A nanobody on the helix and strand of Prp

The nanobody covered a helix, a short loop and the neighboring strand of Prp, a ribosomal processing cysteine protease from Lachnospiraceae. All structures and binding effects here were computed, not measured.

Target: MIRVTVLKDQNLYREFSCIGHAGFDEYGQDIVCAAVSMLVINTINSISSFTKDAISVSSNEEEGRIVCQLPESYSDGCKLLIDSMLLGIREVSEQYGPEFITLTIKEV

Starting nanobody: QVQLVESGGGLVQAGGSLRLSCAASGRTSSIYVMAWFRQAPGKEREFVAAVTWNGSTFYADSVKGRFTISRDNAKNTVFLQMNSLKPEDTAVYYCAAGTGLFGLFRPEAYDYWGQGTQVTVSS

A model of the two together, with the target as the first chain:
Amino acid sequence: MIRVTVLKDQNLYREFSCIGHAGFDEYGQDIVCAAVSMLVINTINSISSFTKDAISVSSNEEEGRIVCQLPESYSDGCKLLIDSMLLGIREVSEQYGPEFITLTIKEV
Amino acid sequence: QVQLVESGGGLVQAGGSLRLSCAASGRTSSIYVMAWFRQAPGKEREFVAAVTWNGSTFYADSVKGRFTISRDNAKNTVFLQMNSLKPEDTAVYYCAAGTGLFGLFRPEAYDYWGQGTQVTVSS
């Protein structure tokens, strides 16, 4: 199972994280893991490549965890990229169900 | 066409600090990301930290909060400030540079490598 968590302060994204196994776990979960991991990683890479918004990212391979922290303010482009990521994650979550993926948005 | 030279390694007591430097020379305009990796005896080379052209930073969880990666204003030198060092941080530290962000946590993403500098943390 993959868990995606987004921390918001009103209308501002503060952090998003993805925790879950990549690769060789149960049949079917590898596909969902790969899809969600690519959405998250591509979004991080796109913000770093296409915007001037400096993000802070950390990772733990043993836990399959990646955490991305956003600056105090960020561009409309950064917001669009995160919204695009969440659109894809919501669709995967709806298609496969909560035993494969959960998306949680928390107010902070 | 890019050469990387590390410096700043050495022997330090647990709890101590070291600052590693990596100077890049040659055709550096294509460099998108610079990173540090480390390799302990008998282990695979592992990601430590990276910094990109826009100032975004990336860290392995095991070093976040203790290590800080930075670049100078000329962007030809990258630094790794290592605080609160532990014996498990003992390794050869390698500077790496790449032209893109794909797979930046993996050694295969990097086109250029330094010779490595030894860091030894005694208990």

Numbering is sequential along each chain, and residues are the nanobody's unless assigned to the target. The CDR2 loop paired with the target's strand, while CDR1 and CDR3 reached its helix. Each mutant was compared with the parent, the best design up to that point.

The first mutant changed glycine 103 to aspartate in CDR3, where the glycine had no steady contact. Predicted affinity rose sharply, making this the parent. Asp103 packed against the target's Ile41, Phe102 gained a backbone hydrogen bond to the target's Asn45, and Thr52 and Phe105 added packing. Replacing flexible glycine may have steadied the loop.

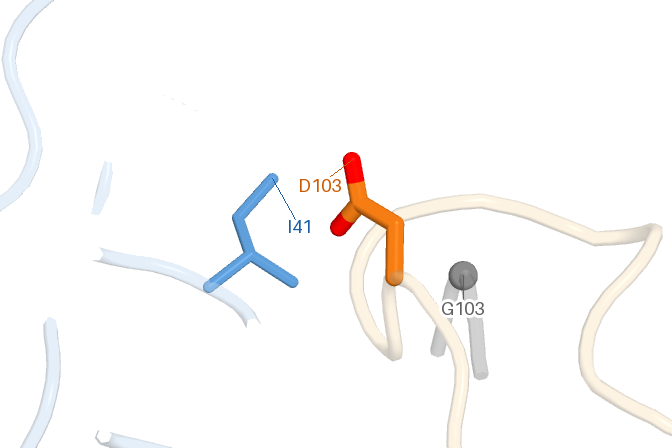
Glycine 103 to aspartate near the target's Ile41, with the old side chain gray, the new one orange and the target blue. Only one of the repeated predictions is pictured each time, with dashes for its possible hydrogen bonds; the text goes by what most predictions agree on, which may be fewer bonds.

Next came tryptophan 53 to lysine, asparagine 54 to glycine and aspartate 103 to glycine. Trp53 and Asn54 had hydrogen-bonded to the target's backbone around Ser48, and Asp103 had met the target's Ile41. The predicted advantage went heavily to the parent. All those contacts vanished, as did Phe102's bond, probably loosening both loops.

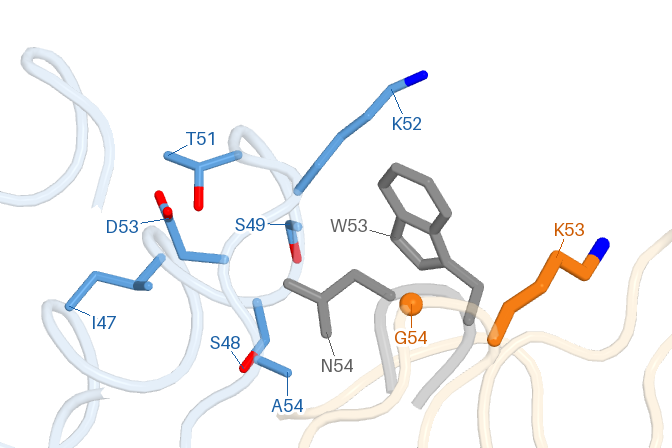
Asparagine 54 to glycine and tryptophan 53 to lysine, by the target's Ser48, Thr51 and Asp53.

Another mutant combined threonine 52 to isoleucine, serine 56 to aspartate and leucine 101 to alanine. The originals had touched the target's Ser48, Ile55 and Asn45, respectively. The set appeared very detrimental to predicted binding. No reliable complex emerged, though aspartate would be a poor partner for a backbone carbonyl that serine's hydroxyl could satisfy.

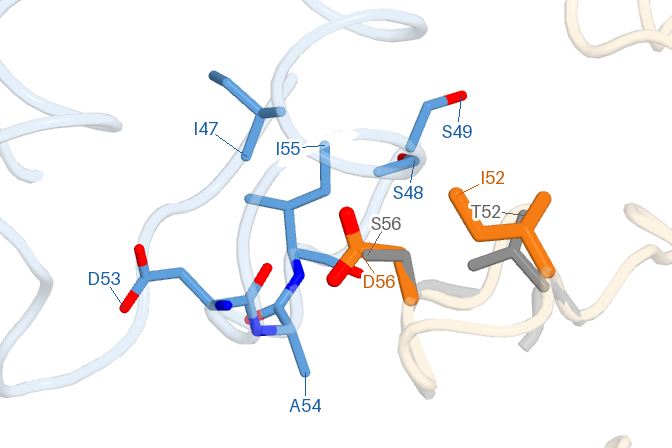
Serine 56 to aspartate and threonine 52 to isoleucine, overlaid on the parent's pose near the target's Ser48 and Ile55.

Serine 56 to arginine came with threonine 57 to lysine and leucine 101 to serine. Ser56 and Thr57 had bonded to the target's strand, and Leu101 to its helix. The model indicated severely impaired binding. Placement was uncertain, perhaps because long, charged side chains crowded the strand pairing.

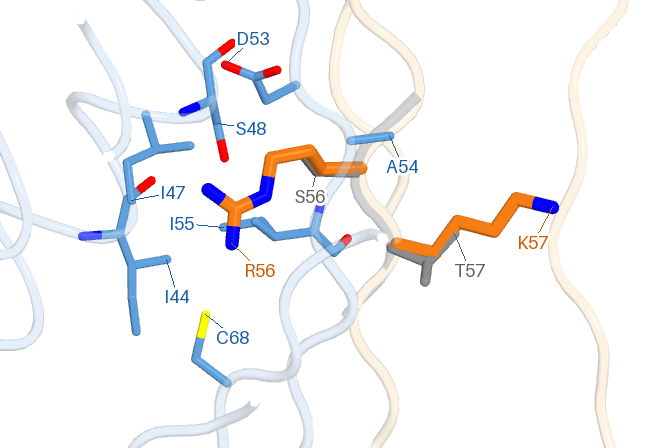
Serine 56 to arginine and threonine 57 to lysine, overlaid on the parent's pose near the target's Ile44 and Ile55.

Then came isoleucine 31 to threonine, tryptophan 53 to lysine and aspartate 111 to glutamate. Only Trp53 had held steady contacts, with the target's Ser48 and Ser49. With these introduced, binding was expected to improve, and the mutant became the parent. None of the new residues made steady contact, though Tyr32 gained a bond to the target's Ser48 backbone. The gain was hard to explain, but Trp53 looked dispensable, pointing to the other substitutions in its earlier mutant.

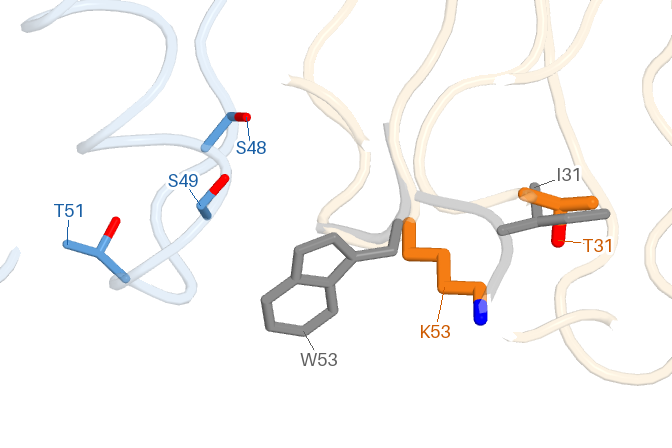
Tryptophan 53 to lysine and isoleucine 31 to threonine, with the target's Ser48, Ser49 and Thr51.

Glycine 100 to alanine added a methyl group to a CDR3 residue that grazed the target's Asn45 and Ser49. Computed affinity fell steeply. Alanine still brushed the helix, and Phe105 lost the target's Ser58. Such small shifts hardly explained the drop; the loop may have needed a backbone shape that glycine allows.

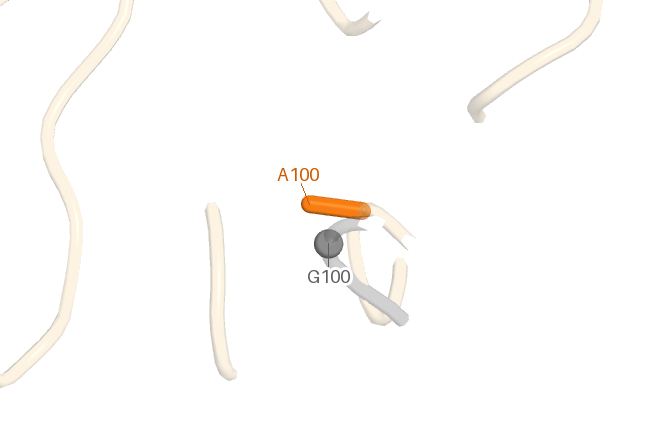
Glycine 100 to alanine, with no target residue close enough to draw.

Serine 56 to arginine returned alongside phenylalanine 102 to glutamate and leucine 104 to tyrosine. Ser56 had bonded to the target's Ile55, and Phe102 to the target's Asn45, which Leu104 skimmed. Predictions favored the parent by far. The mutant found no convincing position, with Arg56 and a new charge beside the helix both plausible causes.

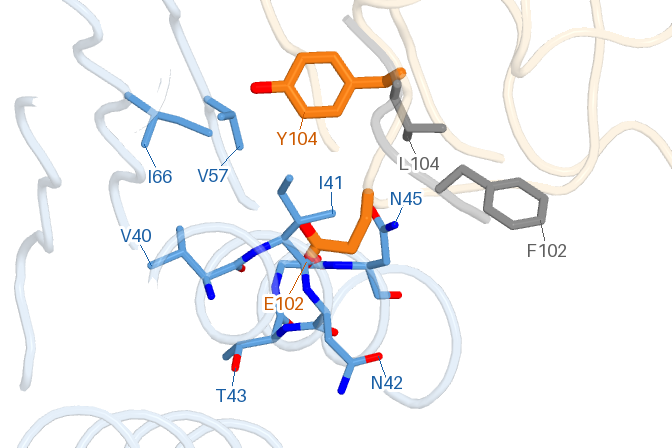
Phenylalanine 102 to glutamate and leucine 104 to tyrosine, overlaid on the parent's pose near the target's Ile41 and Asn45.

Within CDR2 came glycine 55 to serine, serine 56 to leucine and tyrosine 59 to leucine. Gly55 had brushed the target's Ala54, while the others bonded to its strand. The trio looked highly damaging in the model. The arrangement was unresolved, possibly because leucine lacked Ser56's hydroxyl or the turn needed its glycine.

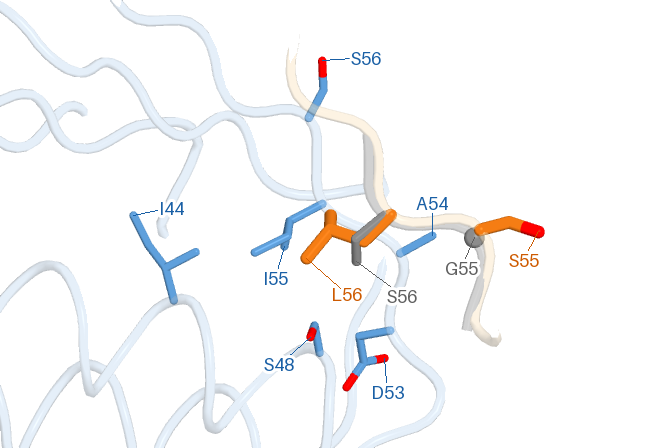
Serine 56 to leucine and glycine 55 to serine, overlaid on the parent's pose near the target's Ala54 and Ile55.

Serine 29 to aspartate, tyrosine 59 to threonine and proline 107 to arginine followed. Only Tyr59 had engaged the target, through backbone bonds to its Val57 and Ser59. The model reported improved binding, and all three were carried forward. Thr59 kept those bonds, while the others made no steady contact. Threonine suits strands, but the contacts did not reveal which substitution helped.

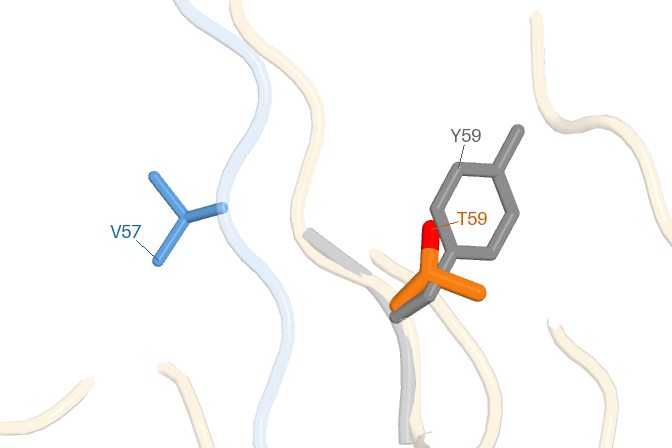
Tyrosine 59 to threonine beside the target's Val57.

Phenylalanine 105 to lysine replaced a CDR3 ring lying across the target's Val57, Ser58 and Ser59. With lysine there, binding was expected to weaken greatly. It reached only the target's Ser59, and although Phe102 gained packing, Asp103 lost its contact. A flexible, charged chain probably could not cover the strand as the flat ring had.

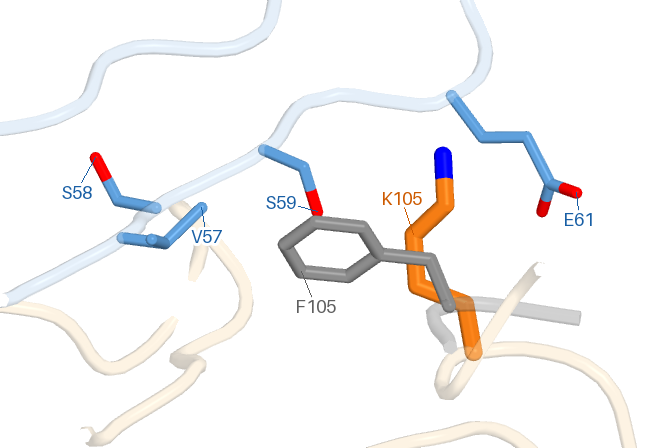
Phenylalanine 105 to lysine, by the target's Val57, Ser58 and Ser59.

Asparagine 54 to glutamine, serine 56 to valine and threonine 57 to phenylalanine enlarged residues that had bonded to the target's loop and strand. Modelled affinity dropped sharply. No dependable complex formed, suggesting that the bulkier side chains disturbed closely spaced hydrogen bonds.

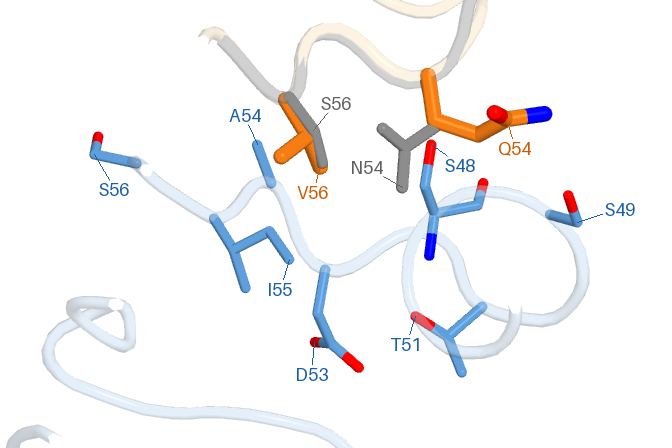
Asparagine 54 to glutamine and serine 56 to valine, overlaid on the parent's pose near the target's Ser48, Asp53 and Ile55.

Threonine 57 to serine joined glycine 100 to tyrosine and aspartate 103 to tryptophan. The originals had paired with the target's strand, grazed its Asn45 and packed against its Ile41, respectively. The parent held a wide predicted lead. Ser57 and Trp103 preserved their contacts, but Tyr100 made no steady one and Phe105 lost much of the strand. Added bulk may have reshaped CDR3.

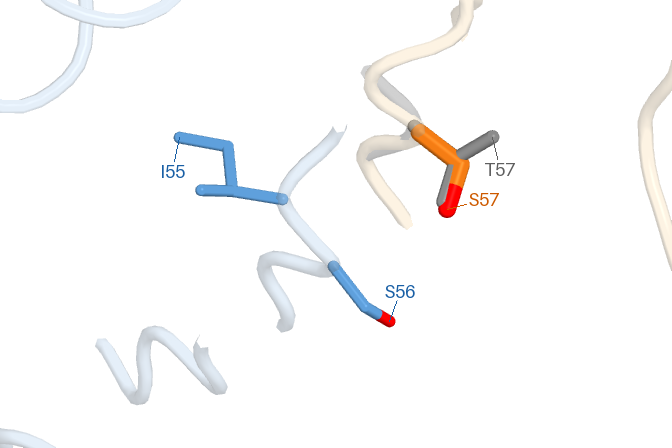
Threonine 57 to serine beside the target's Ile55 and Ser56.

Tyrosine 32 to arginine, phenylalanine 58 to leucine and glycine 100 to proline came together. Tyr32 had bonded to the target's Ser48, Phe58 had covered its Ile44 and Val57, and Gly100 had skimmed its helix. The combination appeared strongly harmful to computed binding. With no trustworthy placement, lost aromatic contacts and a stiffened CDR3 both remained possible explanations.

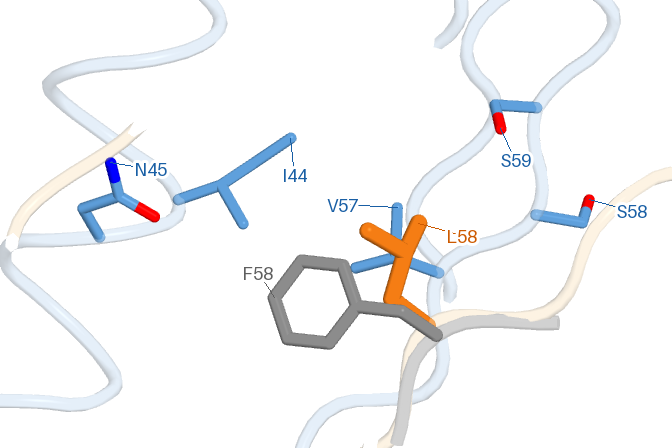
Phenylalanine 58 to leucine near the target's Ile44 and Val57.

Asparagine 54 to valine altered a residue bonded to the backbone of the target's Ser48, Thr51 and Asp53. The model showed badly impaired binding. Valine merely rested against the target's Lys52, and Thr52 also lost its hydrogen bond. Asparagine's amide likely satisfied exposed backbone groups at the helix end, which a hydrocarbon cannot do.

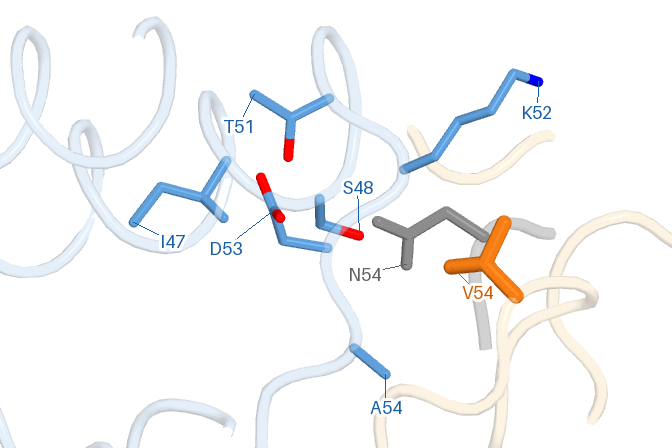
Asparagine 54 to valine, by the target's Ser48, Thr51, Lys52 and Asp53.

Threonine 59 to tyrosine accompanied leucine 101 to serine and phenylalanine 105 to glycine. Thr59 and Phe105 had engaged the target's strand, while Leu101 grazed its helix. Once these were introduced, binding was predicted to weaken substantially. Tyr59 kept the pairing and Ser101 bonded to the target's Asn45, but positions 103 and 105 lost contact. As with lysine, the missing ring was a likely cause.

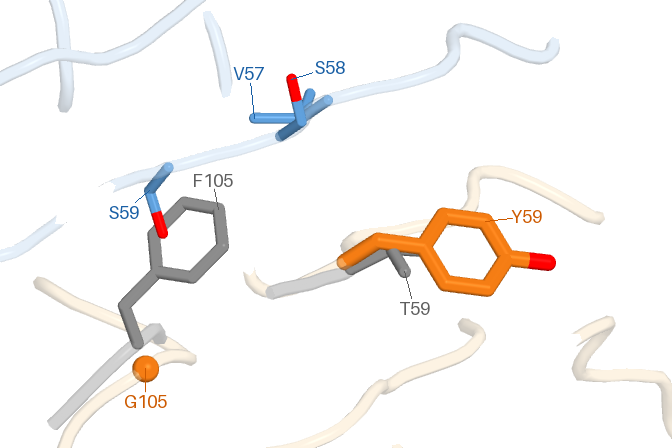
Threonine 59 to tyrosine and phenylalanine 105 to glycine, along the target's Val57, Ser58 and Ser59.

Threonine 52 to serine, serine 56 to alanine and aspartate 103 to serine trimmed residues touching the target's Ser48, Ile55 and Ile41, respectively. Predicted affinity fell far. The model could not place the mutant reliably, perhaps because alanine removed Ser56's hydrogen bond while the other contacts shrank.

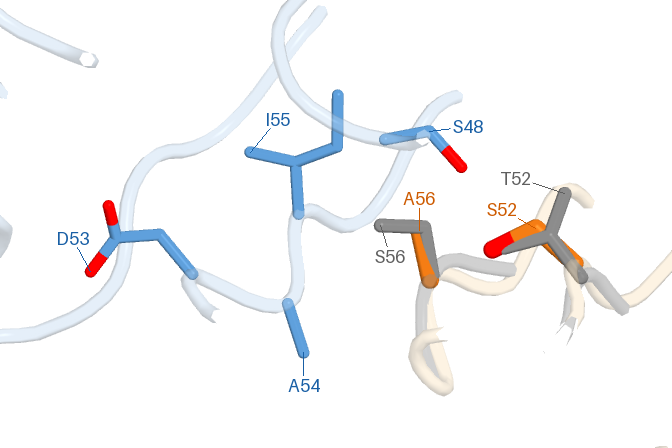
Serine 56 to alanine and threonine 52 to serine, overlaid on the parent's pose near the target's Ser48 and Ile55.

The best design carried Asp29, Thr31, Lys53, Thr59, Asp103, Arg107 and Glu111. It had a confidently modelled interface and was predicted to bind far better than the start.

Final nanobody: QVQLVESGGGLVQAGGSLRLSCAASGRTDSTYVMAWFRQAPGKEREFVAAVTKNGSTFTADSVKGRFTISRDNAKNTVFLQMNSLKPEDTAVYYCAAGTGLFDLFRREAYEYWGQGTQVTVSS

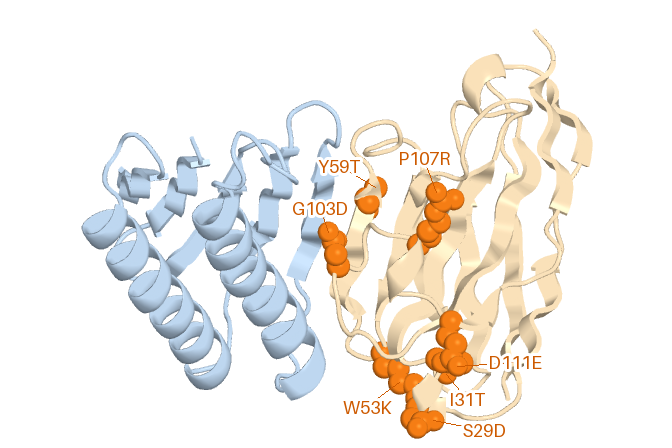
The final complex, with the target pale blue, the nanobody pale orange and changed side chains as orange spheres.

Against this target, the predictions favored backbone pairing with its strand through positions 57, 59 and 61, with aromatic cover from Phe58 and Phe105. Around the helix end and loop, they favored Asn54's amide, alongside hydroxyls from Tyr32, Thr52 and Ser56. In CDR3 they preferred glycine at 100 and aspartate at 103, with Phe102's backbone bonding to the helix.

Single substitutions argued against valine at 54, alanine at 100 and lysine at 105. Replacing Ser56 also looked risky, since every such mutant lost a reliable placement, though it was never changed alone.